# Side-chain edits in a minibinder against Burkholderia carboxymuconolactone decarboxylase

The target was carboxymuconolactone decarboxylase from Burkholderia: MNPIEQNADLLHLFNPDGVRLANETVRPVFPDLVDKLASDIYGYAYRRPGIDLKTRHLVTLGVISAMGGCENQLRFQLGAALHLGISVEQIREVFIQVQVFAGNARAFNAAAIFKSVADEFQNNE

The starting minibinder was: SSPREQEVIRLMNEFFREKFDLDPDFRFKAETPAQQAFLEKMLDAKYGDDGEDGEQALQNALQNLANLFRKFFRV

This is the structural model for those sequences.
Amino acid sequence: MNPIEQNADLLHLFNPDGVRLANETVRPVFPDLVDKLASDIYGYAYRRPGIDLKTRHLVTLGVISAMGGCENQLRFQLGAALHLGISVEQIREVFIQVQVFAGNARAFNAAAIFKSVADEFQNNE
Amino acid sequence: SSPREQEVIRLMNEFFREKFDLDPDFRFKAETPAQQAFLEKMLDAKYGDDGEDGEQALQNALQNLANLFRKFFRV
């Protein structure tokens, strides 16, 4: 099994079609790069025991929100957070941290993206 | 491989090493039909007759693939 398939459990939680699409589109062109990314993210970082999966994903949300310019990635990762069972209140706490340490513009942009994601998630339940 | 192929492969390696902070020995390989087809597409972007700046056209094409990686992983 390649690293995409070895980590299908986590990849499915973040992107339900991710295993199939990665194997069909990006892996045939760049197998070494795809396999390294899957191993580093899902085989290593998100499997580390020091903090649980939800806590680790909250850290990821904070990093992406504070960086700015990653709106498509942030939208995807906020959707993944809701699928993982991270609460709206926990995600709001991330934006409070971003506001204090990275500034209002980053936090308000992230919150605006999250409103759209949360509305879509609510409507599909 | 031809000098044009070698140059495009060099530029692809530089782009993805920087973009994804990979080891200096990371190498694109054109061993499979899918890889060869992708290389042909990048050659057309760099050396095709339709563009004034083949370097920028290649960079745009490479950025499109990087955006697919971001869509499917996290980056």
């Amino acid at each position: 099994m390649n690293p995409i398939e070895q980590n299908a459990d986590l990849l499915h939680l973040f992107n339900p079609d991710g295993v199939r699409l990665a194997n069909e589109t990006v892996r045939p062109v760049f197998p070494d790069l795809v396999d390294k990314l899957a191993s580093d993210i899902y085989g290593y970082a998100y499997r580390r025991p020091g903090i649980d999966l939800k806590t680790r994903h909250l850290v990821t949300l904070g990093v992406i929100s504070a960086m700015g310019g990653c709106e498509n990635q942030l939208r995807f990762q906020l959707g993944a957070a809701l699928h993982l069972g991270i609460s709206v209140e926990q995600i709001r706490e991330v934006f409070i941290q971003v506001q204090v340490f990275a500034g209002n513009a980053r936090a308000f942009n992230a919150a605006a993206i999250f409103k759209s994601v949360a509305d879509e998630f609510q409507n599909n339940e | 491989s031809s000098p044009r192929e070698q140059e495009v492969i060099r530029l692809m390696n530089e782009f993805f090493r920087e973009k994804f902070d990979l080891d200096p020995d990371f190498r694109f390989k054109a061993e499979t039909p899918a890889q060869q087809a992708f290389l042909e597409k990048m050659l057309d972007a760099k050396y095709g007759d339709d563009g004034e700046d083949g370097e920028q056209a290649l960079q745009n094409a490479l950025q499109n693939l990087a955006n697919l990686f971001r869509k499917f992983f996290r980056v």

Nothing here was measured in an experiment; the structures and outcomes are all computed predictions.

## R74L

The first variant, R74L, gave a large predicted gain over the starting design. In the binder's C-terminal loop, Arg74 had rested against the target's Gln77. Leucine kept that contact and also reached the target's Phe14, Tyr42, Tyr46 and His57, a largely aromatic patch that probably suited a hydrocarbon better than a charged group. Elsewhere, binder Gln35 gained a hydrogen bond to the backbone of target Val29. This variant became the reference, the design to build on and compare against.

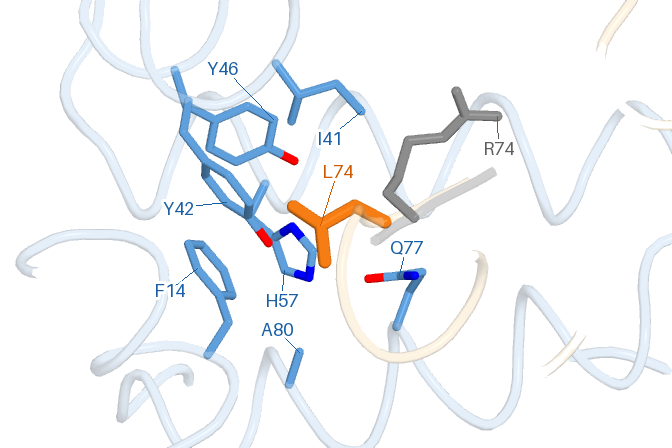
R74L, with the old side chain in gray, the new one in orange, and target residues including Phe14, Tyr42, Tyr46 and Gln77 in blue. Each close-up shows one of several predicted models, with close polar atoms joined by dashes; the text goes by what most predictions agree on, which may be fewer bonds.

## F26I and E40R

Making F26I and E40R together left predicted affinity about the same. Binder Phe26, in a loop, had touched target Phe30, and isoleucine added the target's Asp32, Leu33 and Lys36. Position 40, in the binder's second helix, made no lasting contact in either form. Meanwhile, binder Leu65 lost the target's Val26 and Phe30, so gains and losses may have cancelled. The pair was set aside.

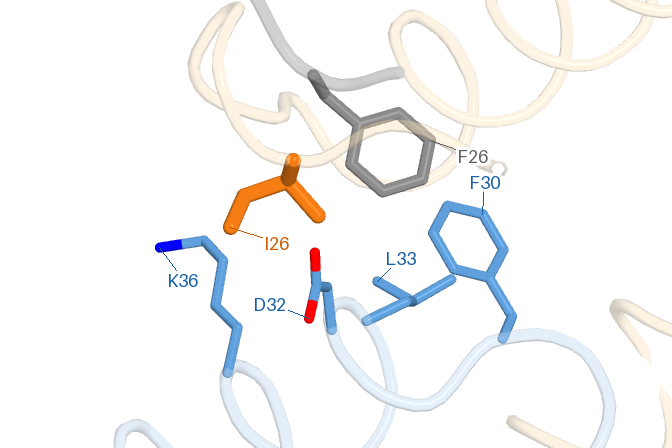
F26I beside target Phe30, Asp32, Leu33 and Lys36, with the old binder laid onto the new pose.

## L74V

With L74V, predicted binding was weaker. Valine still met the target's Phe14, His57 and Gln77 and picked up Thr60, but it lost Tyr42 and Tyr46. In this setting, the shorter side chain apparently could not reach the tyrosines. The hydrogen bond from binder Gln35 disappeared too, and the reference kept its leucine.

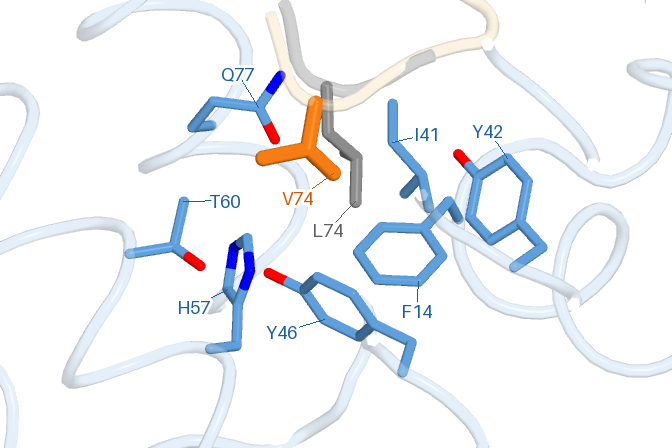
L74V among target Phe14, Tyr42, Tyr46, His57, Thr60 and Gln77.

## V75T

Predicted affinity fell with V75T, an edit to the binder's terminal residue. Valine had leaned on target Leu37 and made a backbone hydrogen bond to target Gln73, whereas threonine only grazed that surface. The two are nearly the same shape, so the likely cost was putting a hydroxyl in place of a methyl beside a nonpolar neighbor. Valine stayed.

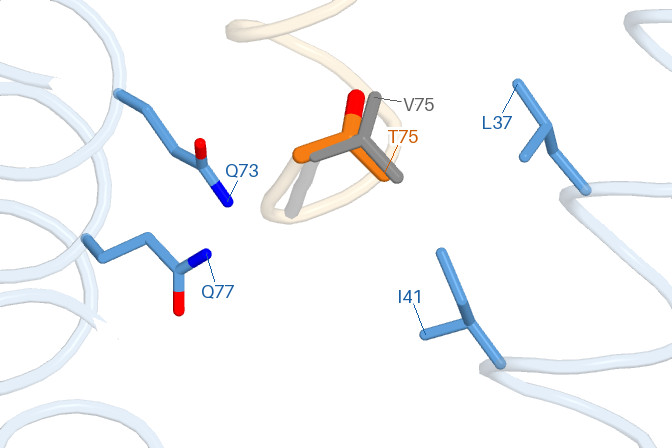
V75T near target Leu37, Ile41, Gln73 and Gln77.

## R70Y

R70Y, in the binder's third helix, made the modelled interaction stronger. Arginine had contacted the target's Gln73 and Phe76, with a backbone hydrogen bond to Gln77. Tyrosine lay against the target's Asn72, Gln73 and Phe76, perhaps offering them a flatter, less flexible surface. Some contacts dropped out elsewhere, including the backbone hydrogen bond from binder Val75 to target Gln73. R70Y joined R74L in the reference.

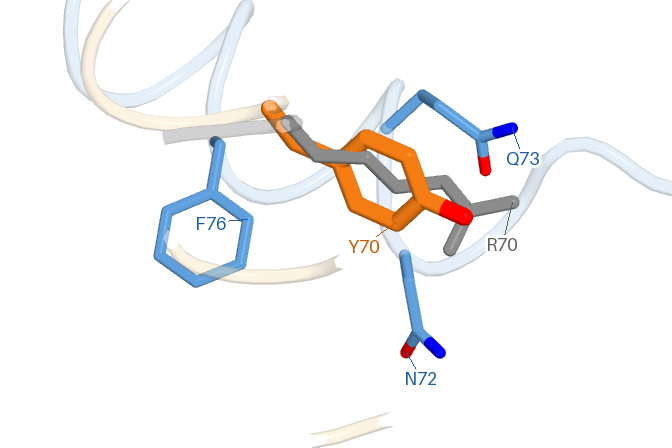
R70Y alongside target Asn72, Gln73 and Phe76.

## Q63S and V75N

The pair Q63S and V75N produced a large predicted loss. Binder Gln63, in the third helix, had only brushed target Asn72, and serine found no regular partner. Binder Asn75 gave up valine's contact with target Leu37 and just skimmed target Met67. The binder's Asn67 and Tyr70 also came off target Phe76. A polar residue at position 75 was a plausible cause, given V75T, but the edits were not separated. Neither was kept.

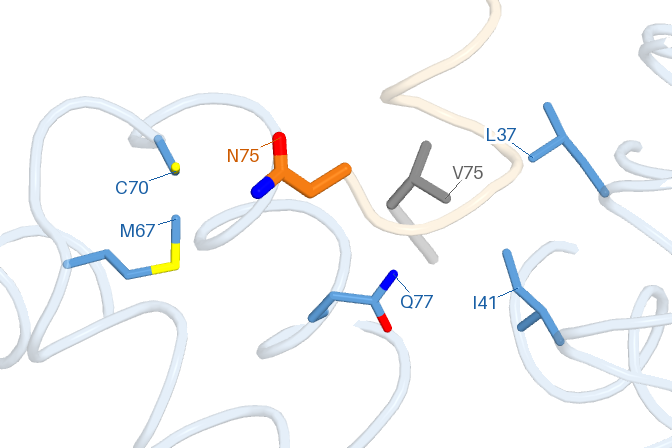
V75N with target Leu37, Ile41, Met67, Cys70 and Gln77.

## L65M and V75N

A variant combining L65M with V75N was expected to be a weaker binder than the reference. In the binder's third helix, Met65 kept leucine's contact with target Phe30 and extended to target Val29. Binder Asn75 again lost target Leu37, while the binder's Asn67, Tyr70 and Lys71 all lost target Phe76. The repeated pattern cast suspicion on V75N without isolating it, and the reference stood.

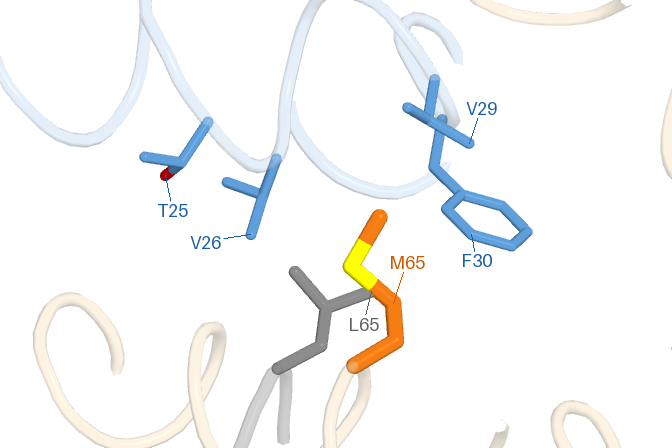
L65M next to target Thr25, Val26, Val29 and Phe30.

## F38L and L74S

When F38L and L74S came together, predicted affinity fell sharply. In the binder's second helix, Leu38 touched target Val29 just as phenylalanine had. Binder Ser74 hydrogen-bonded to target Gln77 but lacked leucine's contacts with the target's Phe14, Ile41, Tyr42 and Tyr46, and contacts with target Phe76 were lost nearby. The visible changes centered on position 74, although the smaller side chain at 38 could also have mattered. Both edits were dropped.

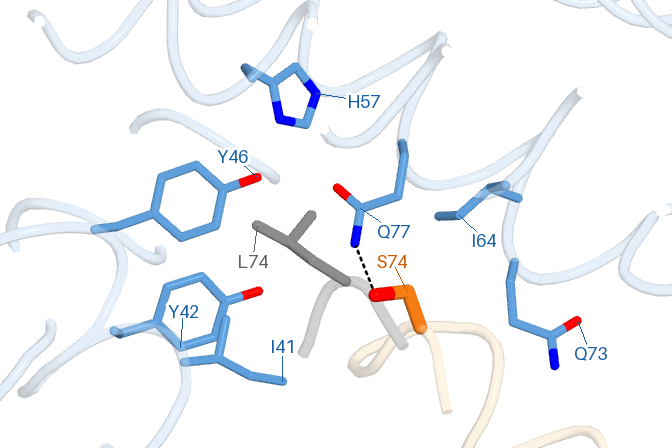
L74S among target Ile41, Tyr42, Tyr46, His57 and Gln77.

## F72I

F72I made little difference to predicted binding. In the binder's third helix, isoleucine retained the target's Leu21 and Ala22 and the backbone hydrogen bond to Tyr42, but let go of Asn15 and Gly18. New contacts from binder Leu68 to target Thr25 and from binder Lys71 to target Leu21 may have compensated. The reference was unchanged.

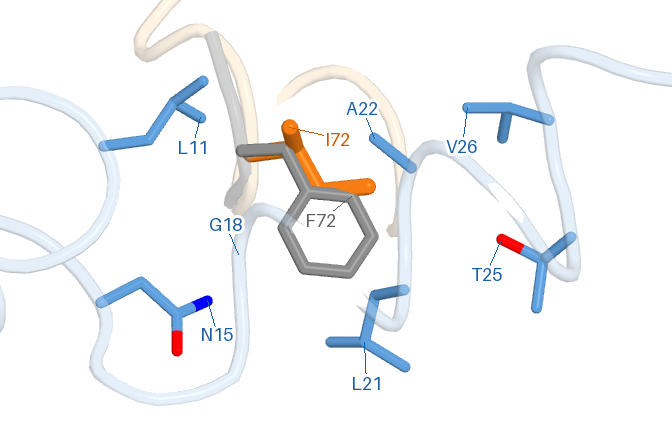
F72I facing target Asn15, Gly18, Leu21 and Ala22.

## F26I

Made by itself, F26I raised predicted affinity. Where phenylalanine had met only target Phe30, isoleucine also reached the target's Asp32 and Lys36. The surrounding binder residues seemed to settle more closely: Phe20, Leu22 and Phe28 gained the target's Leu37, Leu33 and Val29, respectively, although binder Leu65 and Phe69 lost target Phe30. The earlier, neutral variant had carried E40R and lacked R70Y, and either difference might explain the contrast. F26I was carried forward.

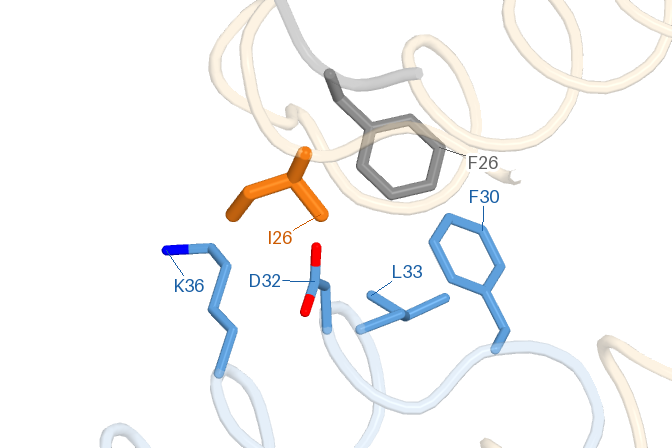
F26I and target Phe30, Asp32, Leu33 and Lys36, with the old binder superimposed on the new pose.

## L74G

L74G weakened the modelled interaction. Glycine preserved the backbone hydrogen bond to target Gln77, but had no side chain to offer the target's Phe14, Ile41, Tyr42 and Tyr46. Binder Phe73 gained its own backbone hydrogen bond to target Gln77, which was apparently too little compensation in this background. The edit was not adopted here.

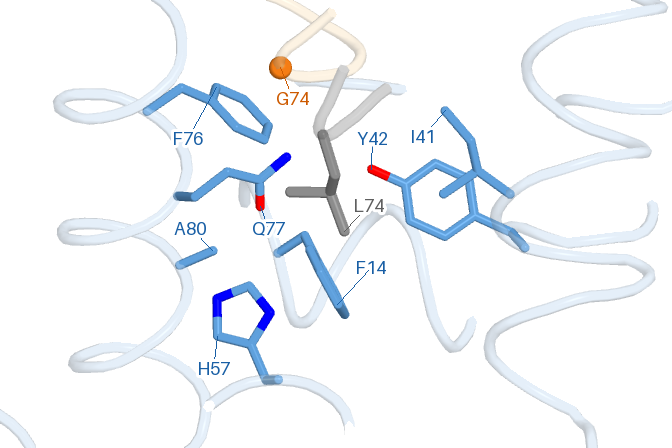
L74G with target Phe14, Ile41, Tyr42 and Gln77.

## F16A and F38S

For F16A with F38S, predicted binding was far weaker. Binder Phe16, in the first helix, had sat against target Phe30, and binder Phe38 against target Val29. The variant could not be placed reliably on the target, so its contacts were unknown. Removing both rings plausibly uncovered this nonpolar patch or loosened the binder's own fold. The pair was discarded.

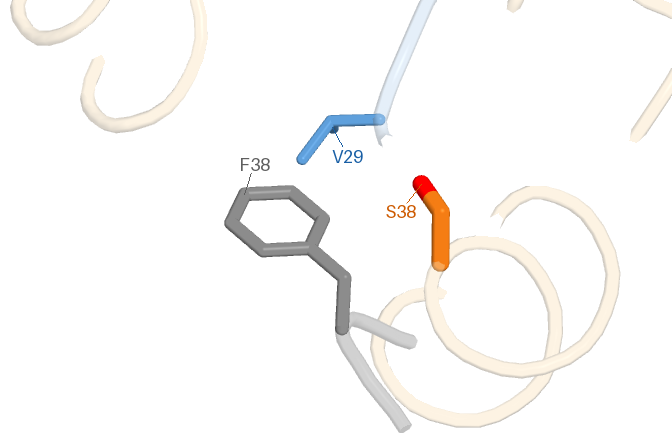
F38S shown with target Val29.

## F69Y

The edit F69Y brought a steep fall in predicted affinity. From the binder's third helix, tyrosine touched the same target residues as phenylalanine: Val26, Leu33, Val34 and Leu37. Those contacts alone did not explain the result, but all these partners are hydrocarbons, and burying a hydroxyl among them may have been costly. Nearby, binder Asn67 lost its hydrogen bond to target Asn72, and binder Leu68 and Tyr70 lost target Val26 and Phe76, respectively. Phenylalanine was retained.

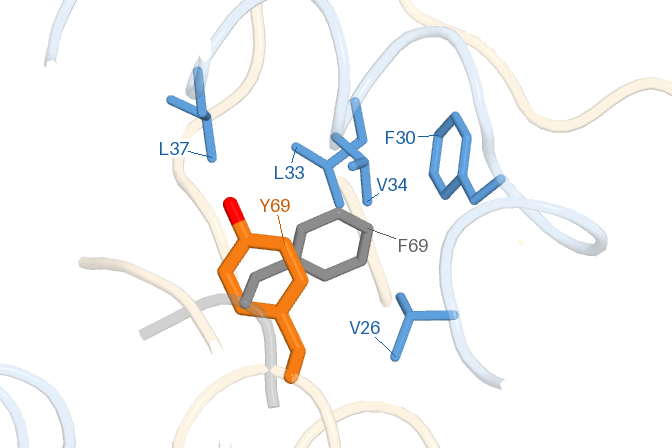
F69Y amid target Val26, Phe30, Leu33, Val34 and Leu37.

## F73Y

With F73Y, one helical turn along, the design was expected to be a much weaker binder. Binder Phe73 had nestled among the target's Ile4, Val34, Leu37, Ala38 and Tyr42. Tyrosine instead lay against the target's Phe14, Asn15, Phe76 and Ala80, hydrogen-bonding to the Phe76 backbone. The move suggested that the original, mostly nonpolar pocket could not accommodate the hydroxyl. The edit went no further.

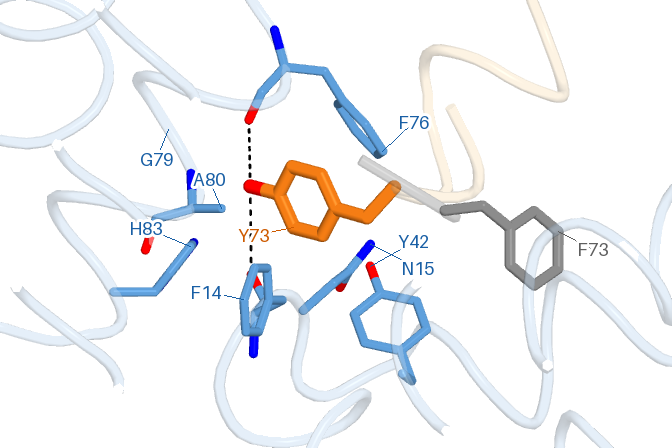
F73Y near target Phe14, Asn15, Tyr42, Phe76 and Ala80.

## F73I

At the same position, F73I led to a large predicted loss. Of phenylalanine's partners, isoleucine held only target Leu37, and the binder's Tyr70 and Lys71 lost target Phe76. Being hydrophobic was evidently not enough; the pocket seemed to need the reach and shape of a plain aromatic ring. The reference kept Phe73.

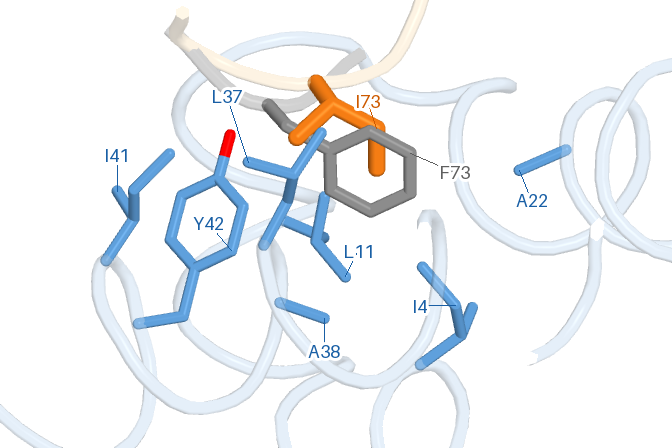
F73I surrounded by target Ile4, Leu11, Leu37, Ala38 and Tyr42.

## F69E

The modelled interaction got far weaker with F69E. No trustworthy bound arrangement emerged, leaving no new contacts to interpret. Phenylalanine had lain among the target's Val26, Leu33, Val34 and Leu37, where a carboxylate would presumably shed water without finding a polar partner. This variant was also set aside.

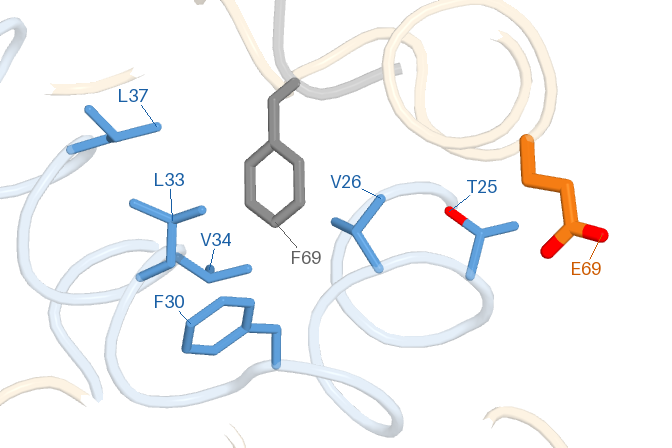
F69E near target Val26, Leu33, Val34 and Leu37, with the variant laid onto the earlier design's pose.

## F72I and L74G

When F72I and L74G were combined, predicted affinity rose. Binder Ile72 contacted the target's Gly18, Leu21, Ala22 and Val26, and its backbone hydrogen bond went to target Asn15, where phenylalanine's had gone to target Tyr42. Binder Lys71 also gained a backbone hydrogen bond to that asparagine. Binder Gly74 kept only its backbone bond to target Gln77, and binder Tyr70 lost its hold on the target's Phe76 and Gln77.

Separately, F72I had been neutral, on an earlier reference, and L74G had been a predicted loss. Why might they work together? Perhaps glycine's flexibility and the smaller side chain at 72 let the end of the helix settle toward target Asn15. Both edits entered the reference.

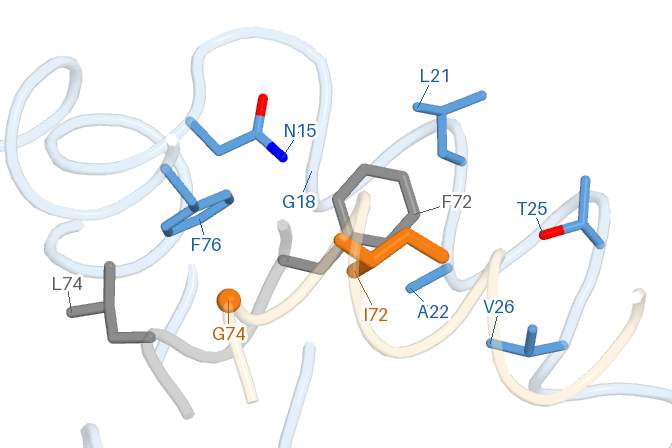
F72I and L74G with target Asn15, Gly18, Leu21, Ala22, Val26 and Phe76.

## R27L

After R27L, predicted affinity was essentially unchanged. At this binder loop position, arginine and leucine alike made only glancing contact with the target's Phe30 and Asp32, so there was probably little to gain or lose. The edit was not kept.

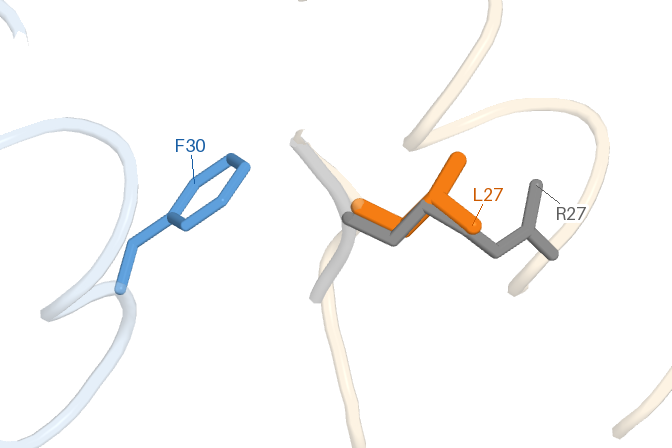
R27L beside target Phe30.

## F26I, R70Y, F72I and R74G together

The best design overall differed from the start by F26I, R70Y, F72I and R74G, the last reached by way of leucine. Its predicted binding was far stronger than that of the starting design, and its interface was modelled with confidence.

Its sequence was: SSPREQEVIRLMNEFFREKFDLDPDIRFKAETPAQQAFLEKMLDAKYGDDGEDGEQALQNALQNLANLFYKIFGV

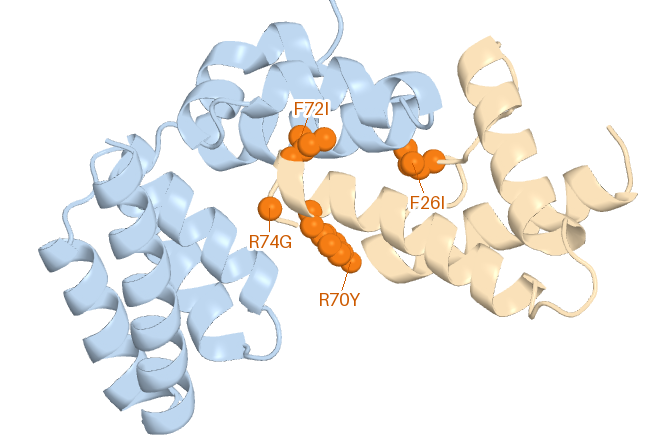
The whole final complex, with the target in pale blue, the binder in pale orange and the side chains that differ from the start as orange spheres.

## What this target wanted from a binder

The predictions favored a mostly hydrophobic interface anchored by phenylalanines at binder positions 69 and 73. Phe69 covered the target's Val26, Leu33, Val34 and Leu37, while Phe73 filled the pocket lined by the target's Ile4, Leu11, Val34, Leu37, Ala38 and Tyr42. Around the target's Val29, Phe30 and Leu33 lay another nonpolar group, the binder's Phe16, Phe20, Leu22, Ile26, Phe28 and Phe38, edged by a salt bridge from binder Lys29 to target Asp32.

Toward the binder's C terminus, the predictions favored tyrosine at 70 and nonpolar valine at 75. Positions 72 and 74 were best chosen together. With Phe72, leucine was the best residue tried at 74, reaching the target's aromatic patch. Ile72 with Gly74 did better still, with backbone hydrogen bonds to the target's Asn15 and Gln77.

The predictions argued against a hydroxyl on either anchor ring, a negative charge at 69, the smaller isoleucine at 73, polar residues at 75, and removing the rings at 16 and 38 together.